# Mutating a nanobody against a NIPSNAP domain protein

The target is a NIPSNAP domain-containing protein from Alphaproteobacteria.

Target sequence: MIYNIRTYNCVPRMLNKYLEIFENYAMPVNNKHGFKLIGYFISDIGPQNQIVHIWEYKDLNEFNAMKKKRAADPAWSDFRDRTAGMVADQEDKIMTGTSFSPLK

Starting nanobody, numbered sequentially along its chain: ELQLVESGGGLVQAGGSLTVSCAASGDLSNIISMGWSRQAPGKERELVAEIFLDGQTKYADTVKGRFTISRDNAKNTLYLQMNSLKPEDTAMYYCAADKMDWDDVEEHWGQGTQVTVSG

Folding the sequences together gives this model.
């Protein structure tokens, strides 16, 4: 398995609005396309307005194919339009678990 | 910007071999796969071969056993070794790369190199 670990820094005061839109508009699309959410976290102590969320894939081929198929879904374009300008910057990582990780 | 430049196309006789190359330059960050697609006159572009960052490969059924994709990371160059060439392999061969970009994967394409198989 591989894990996509995404870190978003939302524009100040946009975090709660972003989360609401994500839940109502992104999660249905992700569920439709079979994306597997591992965890979706917000920062309580540390950087303000930060989200860290983690998704599981079999391999890079599955990751690439699923992302391309979702990108062609008009519902995904609608989500992106609704959240335009709310994320100031983003870090995106593809990682593998160690032999002792519960997820690997 | 990521730039992809193909080379090595040409005329070859049926049963022959040819290697095409794709040099990658510019912003090479976040590439998750590179590959080759081809388009013959009057036909749609089709995937020929793809290689992922983890080394996994895939091939179109029409080229399995005859074509080999490889990547030289030190030279940032993608190769397609084509053996046992057939007239049906005649096409413009395009290099492609897929990059992570925000929420999605973005496709990048070269300008193509012509492979013509006679006989």
């Amino acid at each position: 398995m591989i894990y996509n670990i995404r870190t978003y820094n939302c524009v100040p005061r946009m975090l709660n609005k972003y989360l609401e839109i994500f839940e109502n508009y992104a999660m249905p699309v992700n569920n439709k396309h079979g994306f597997k959410l591992i965890g979706y976290f917000i920062s309580d102590i540390g950087p303000q307005n930060q989200i860290v969320h983690i998704w599981e894939y079999k391999d890079l081929n599955e990751f690439n194919a699923m992302k391309k198929k979702r990108a062609a879904d008009p519902a995904w374009s609608d989500f992106r339009d609704r959240t335009a300008g709310m994320v100031a910057d983003q870090e995106d990582k593809i990682m593998t678990g160690t032999s002792f990780s519960p997820l690997k | 910007e990521l730039q992809l430049v193909e080379s090595g196309g040409g005329l070859v006789q049926a049963g022959g071999s040819l290697t095409v190359s794709c040099a990658a330059s510019g912003d090479l960050s976040n590439i998750i796969s590179m590959g080759w697609s081809r388009q013959a006159p009057g036909k749609e572009r089709e995937l020929v071969a793809e290689i992922f960052l983890d080394g996994q490969t895939k091939y179109a059924d029409t080229v399995k056993g005859r074509f080999t994709i490889s990547r030289d990371n030190a030279k940032n160059t993608l190769y397609l070794q084509m053996n046992s060439l057939k007239p049906e392999d005649t096409a413009m061969y395009y290099c492609a790369a897929d990059k992570m970009d925000w929420d999605d994967v973005e496709e990048h394409w070269g300008q193509g190199t012509q492979v013509t198989v006679s006989g």

All structures and binding outcomes here are computed predictions, and none comes from an assay.

## Phe52→Tyr + Asp103→Glu

Basically, Phe52→Tyr + Asp103→Glu pushes predicted binding downward. In the parent sequence, CDR2's Phe52 rests against target Leu60, Asn61 and Asn64, while CDR3's Asp103 forms a salt bridge with target Arg6 and a hydrogen bond to Tyr8. Both replacements are longer and may disturb that fit, but the candidate cannot be placed reliably, and neither mutation can be singled out. Both are dropped.

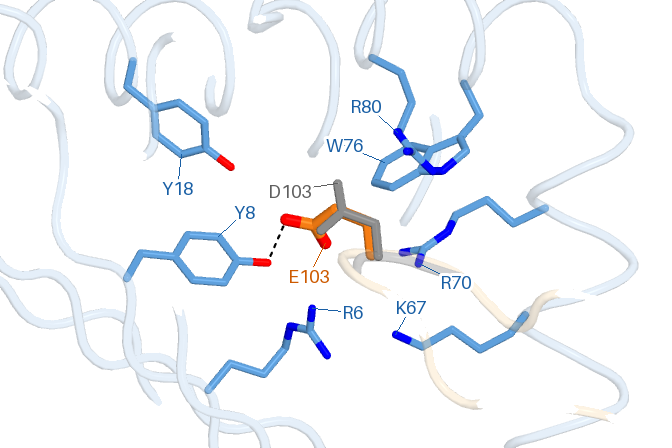
Asp103→Glu, with the old side chain gray, the new one orange and target residues, including Arg6, Tyr8 and Trp76, blue. Each close-up shows one of several predicted models, with close polar atoms joined by dashes; the discussion ignores those that don't recur across predictions.

## Asp98→Lys

Looking at Asp98→Lys, the predicted binding verdict is unfavorable. CDR3's Asp98 hydrogen-bonds to target Asn64 and pairs its negative charge with target Lys68. Reversing that charge plausibly turns attraction into repulsion, although the new complex is too uncertain to show this. The binder keeps Asp98.

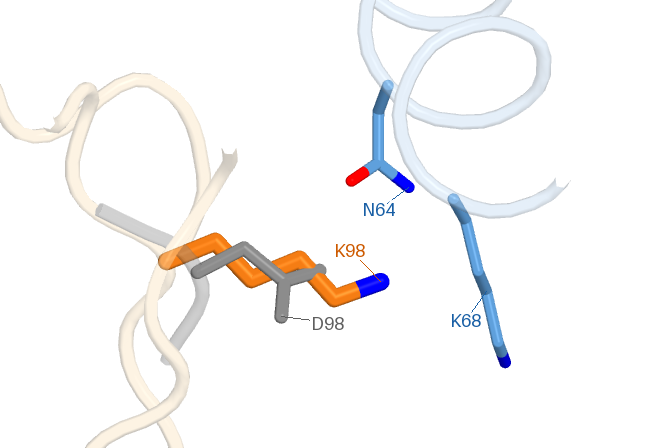
Asp98→Lys beside target Asn64 and Lys68.

## Ile32→His + Met100→Arg

With Ile32→His + Met100→Arg applied, binding is predicted to be reduced. CDR1's Ile32 and CDR3's Met100 both lean on target Phe63, and the methionine also reaches target Asp92 and Ile94. No dependable pose emerges, but more polar side chains may suit this partly hydrophobic patch poorly. The parent sequence stands.

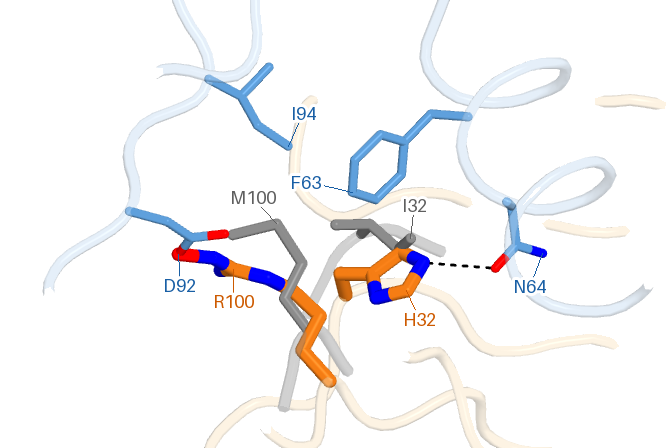
Ile32→His + Met100→Arg with target Phe63, Asn64, Asp92 and Ile94.

## Asp98→Thr

What happens to predicted binding with Asp98→Thr is that it goes down. The new contacts are unresolved, but threonine, short and uncharged, probably cannot engage target Lys68 as aspartate does. The mutation is discarded.

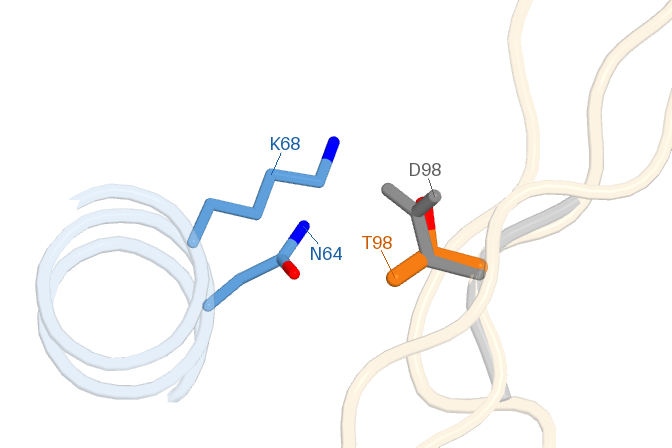
Asp98→Thr overlaid on the parent's pose, near target Asn64 and Lys68.

## Leu53→Ile

Basically, Leu53→Ile moves predicted binding upward. In CDR2, leucine only grazes target Leu60, whereas isoleucine settles against it. Branching closer to the backbone seems to improve the fit between these hydrophobic side chains. This candidate becomes the parent sequence.

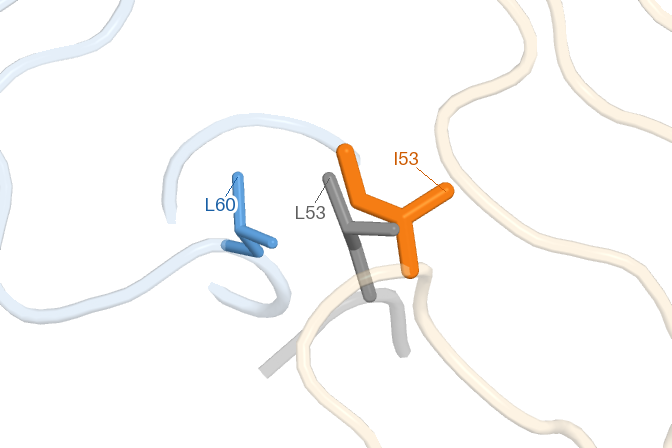
Leu53→Ile beside target Leu60.

## Asn30→Leu + Asp103→Tyr

For Asn30→Leu + Asp103→Tyr, the computed binding verdict is favorable. CDR1's Asn30 has no stable contact, and its replacement merely brushes target Asp92. Binder Tyr103 gives up the salt bridge with target Arg6 but nestles among Tyr8, Trp76, Phe79 and Arg80 and hydrogen-bonds to Tyr18 and Thr83. Backbone hydrogen bonds with target Lys67 and Arg70 persist. An aromatic pocket with polar partners plausibly suits a ring tipped with a hydroxyl.

Nearby, binder Asp104 gains a salt bridge with target Arg70, while binder Val105 loses contact with target Lys68. Both mutations carry forward, though their separate contributions are unknown.

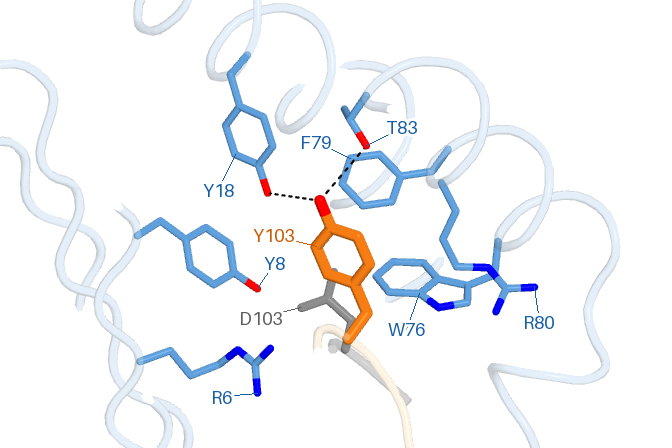
Asp103→Tyr among target Arg6, Tyr8, Tyr18, Trp76, Phe79, Arg80 and Thr83.

## Asp98→Gln

With Asp98→Gln applied, predicted binding is roughly maintained. Glutamine still lies against target Asn64, without the hydrogen bond, and trades the salt bridge to target Lys68 for a hydrogen bond. Binder Glu50 and Phe52 lose contact with target Asn64, while binder Val105 picks up target Phe63 and Lys68. A neutral group that reaches the lysine can apparently stand in for the charge. With no clear gain, the parent sequence stays.

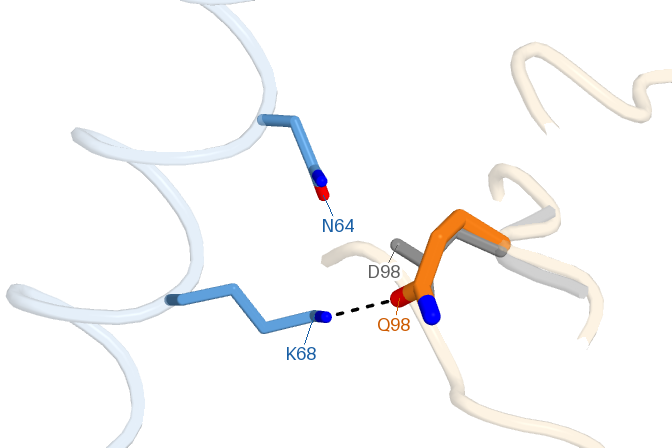
Asp98→Gln with target Asn64 and Lys68.

## Ile32→Leu + Lys58→Asp + Tyr103→Trp

What happens to modelled binding with Ile32→Leu + Lys58→Asp + Tyr103→Trp is that it falls sharply. Binder Leu32 keeps target Phe63 but loses Leu60, and CDR2's Asp58 lacks lysine's hydrogen bond to target Asn61. Binder Trp103 occupies the aromatic pocket without hydrogen-bonding to target Tyr18 or Thr83. Any of these losses could matter, and none of the mutations is kept.

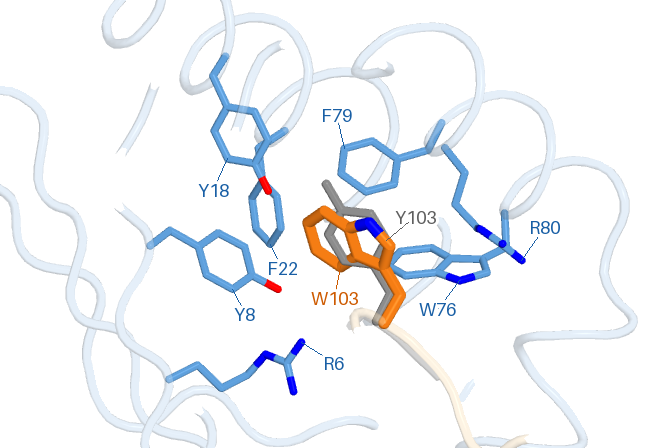
Tyr103→Trp among target residues including Tyr8, Tyr18, Phe22, Trp76 and Phe79.

## Gln56→His + Asp98→Arg

Basically, Gln56→His + Asp98→Arg drives predicted binding far downward. CDR2's Gln56 only skims target Asp59 and Asn61, whereas binder Asp98 holds the salt bridge to target Lys68. Repulsion would fit the earlier lysine result, but the pose is unreliable and histidine may contribute. Both mutations are dropped.

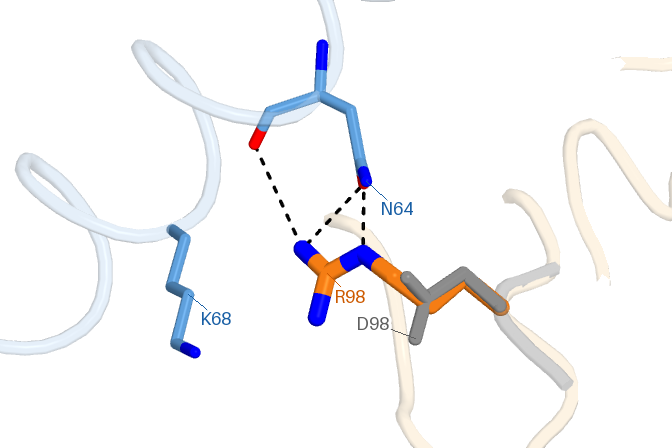
Asp98→Arg beside target Asn64 and Lys68.

## Ile32→Val + Ile53→Met + Trp102→Gly

Looking at Ile32→Val + Ile53→Met + Trp102→Gly, the predicted binding verdict is favorable. Binder Val32 retains target Leu60 and Phe63 and adds Asn64. Binder Met53 touches target Leu60 lightly, as isoleucine does in the current parent. In CDR3, Gly102 sheds tryptophan's contacts with target Val87, Asp89 and Gln90, yet keeps a backbone hydrogen bond to Arg6 and gains one to Gln90.

Backbone placement may matter more than bulk there, although no mutation is tested alone. All three enter the parent sequence.

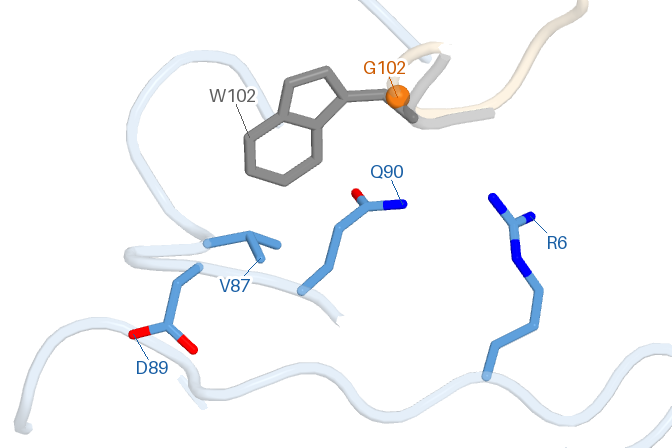
Trp102→Gly with target Arg6, Val87, Asp89 and Gln90.

## Asp98→Gly

With Asp98→Gly applied, binding is expected to be reduced. Removing the side chain erases its contacts with target Asn64 and Lys68, and binder Val32 also slips off that asparagine. This position appears to work through its side chain, and the aspartate stays.

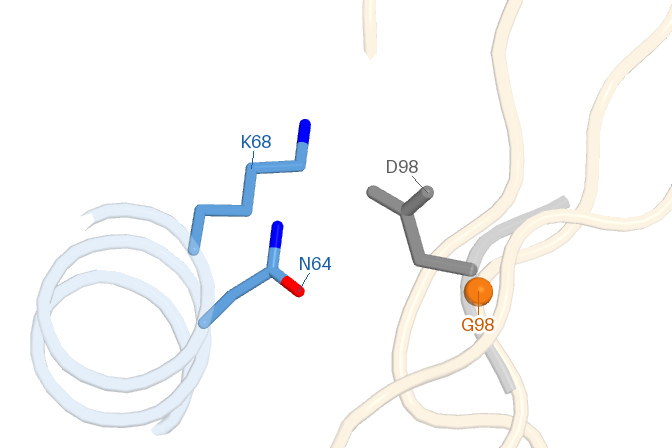
Asp98→Gly near target Asn64 and Lys68.

## Leu30→His + Asp104→Ile

What happens to predicted binding with Leu30→His + Asp104→Ile is that it drops steeply. In the parent sequence, Leu30 now rests on target Asp92, and CDR3's Asp104 makes a hydrogen bond to target Trp76 and a salt bridge with Arg80. Isoleucine's side chain can form neither, a possible cause that this uncertainly placed double mutant cannot confirm. The candidate is set aside.

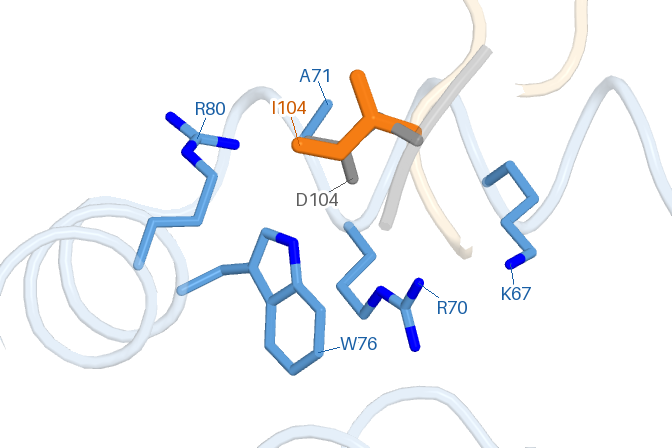
Asp104→Ile overlaid on the parent's pose, with target residues including Arg70, Trp76 and Arg80.

## Met100→Asn + Tyr103→Phe

Basically, Met100→Asn + Tyr103→Phe sends computed binding sharply downward. Binder Asn100 keeps target Phe63 and hydrogen-bonds to Asp92 but loses Ile94. Binder Phe103 retains only its contact with target Tyr8 and a backbone hydrogen bond with Arg70. The backbone bond to target Gln90 also shifts from binder Gly102 to Asp101. Tyrosine's hydroxyl may help seat its ring, though losing methionine could also unsettle the loop. Neither mutation is kept.

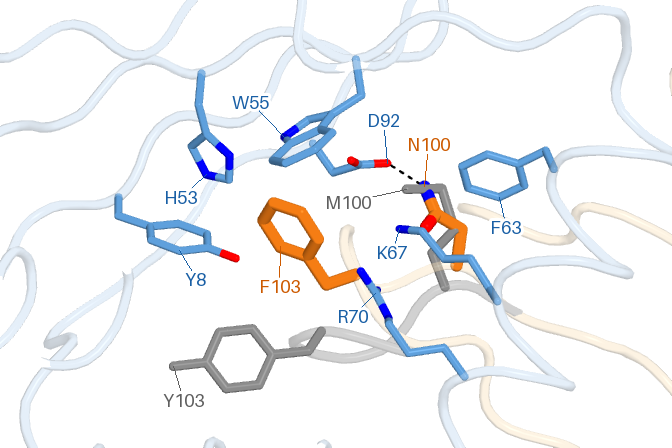
Met100→Asn + Tyr103→Phe with target residues including Tyr8, Phe63, Arg70 and Asp92.

## Asp98→Gln + Tyr103→Ile

For Asp98→Gln + Tyr103→Ile, the predicted binding verdict is strongly unfavorable. No trustworthy structure results. Because Asp98→Gln alone is about neutral in an earlier parent, suspicion falls on isoleucine, which has neither a ring to lay against target Trp76 and Phe79 nor a hydroxyl for Tyr18 and Thr83. The parent sequence is unchanged.

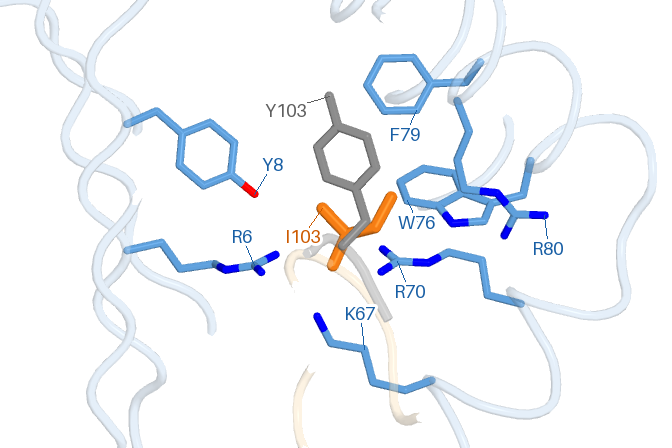
Tyr103→Ile overlaid on the parent's pose, among target residues including Tyr8, Trp76 and Phe79.

## Lys58→Leu + Asp104→Trp

With Lys58→Leu + Asp104→Trp applied, predicted binding is greatly reduced. Leucine cannot reproduce lysine's hydrogen bond to target Asn61, and bulky tryptophan offers no negative charge for target Arg80. Either could be responsible, and the new geometry remains uncertain. Both are discarded.

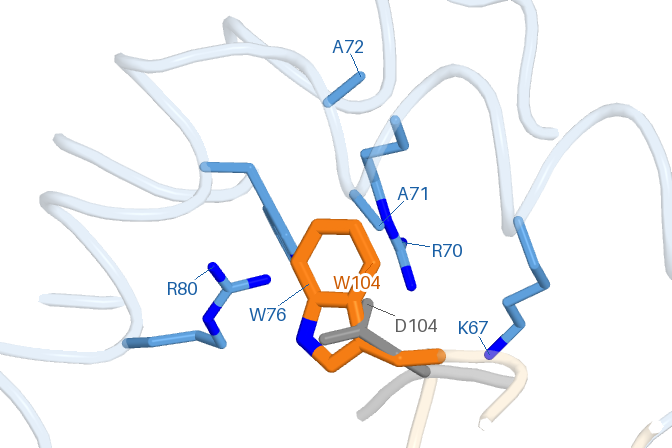
Asp104→Trp overlaid on the parent's pose, near target residues including Arg70, Ala71, Trp76 and Arg80.

## Lys58→Leu + Tyr103→Leu

What happens to predicted binding with Lys58→Leu + Tyr103→Leu is that it falls a long way. Binder Leu58 hardly reaches target Asn61. Binder Leu103 still meets target Tyr8, Trp76 and Arg80 but loses Phe79 and the hydrogen bonds to Tyr18 and Thr83. Binder Gly102 also loses its bond to target Gln90. A new hydrogen bond from binder Ser33 to target Asn64 apparently cannot compensate, and the parent sequence stands.

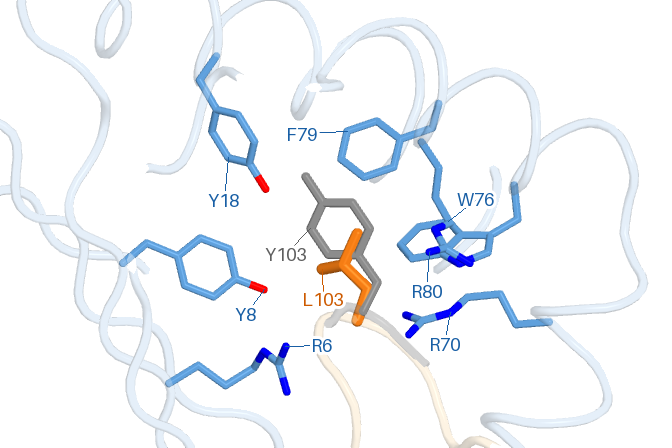
Tyr103→Leu among target residues including Tyr8, Tyr18, Trp76, Phe79 and Arg80.

## The resulting design and what the target favors

The best design carries Asn30→Leu + Ile32→Val + Leu53→Met + Trp102→Gly + Asp103→Tyr. It is predicted to bind far better than the starting nanobody, with a confidently modelled interface.

Final sequence: ELQLVESGGGLVQAGGSLTVSCAASGDLSLIVSMGWSRQAPGKERELVAEIFMDGQTKYADTVKGRFTISRDNAKNTLYLQMNSLKPEDTAMYYCAADKMDGYDVEEHWGQGTQVTVSG

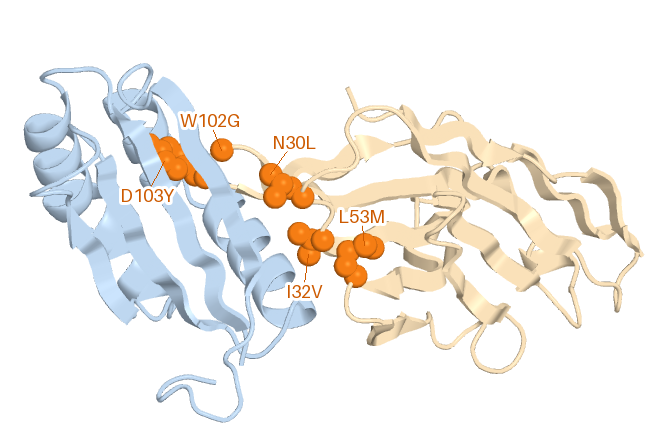
The final complex, with the target pale blue, the binder pale orange and side chains that differ from the start as orange spheres.

The predictions favor an interface led by CDR3. Tyrosine suits binder position 103, supplying a ring for the aromatic pocket and a hydroxyl for target Tyr18 and Thr83. Aspartates at 98 and 104 complement target Lys68 and Arg80, with glutamine tolerated at 98. Methionine at 100 spans target Phe63 and Ile94, and glycine suffices for backbone bonding at 102. Outside that loop, the binder's hydrophobic Val32 and Phe52 cover the target helix around Leu60 and Asn64, while binder Lys58 hydrogen-bonds to target Asn61.

The predictions disfavor a positive charge at binder position 98, or a residue too short to reach target Lys68. Less certainly, since the evidence comes from combined mutations, they also argue against replacing the binder's Tyr103 or Lys58, making position 100 polar, or making position 104 hydrophobic.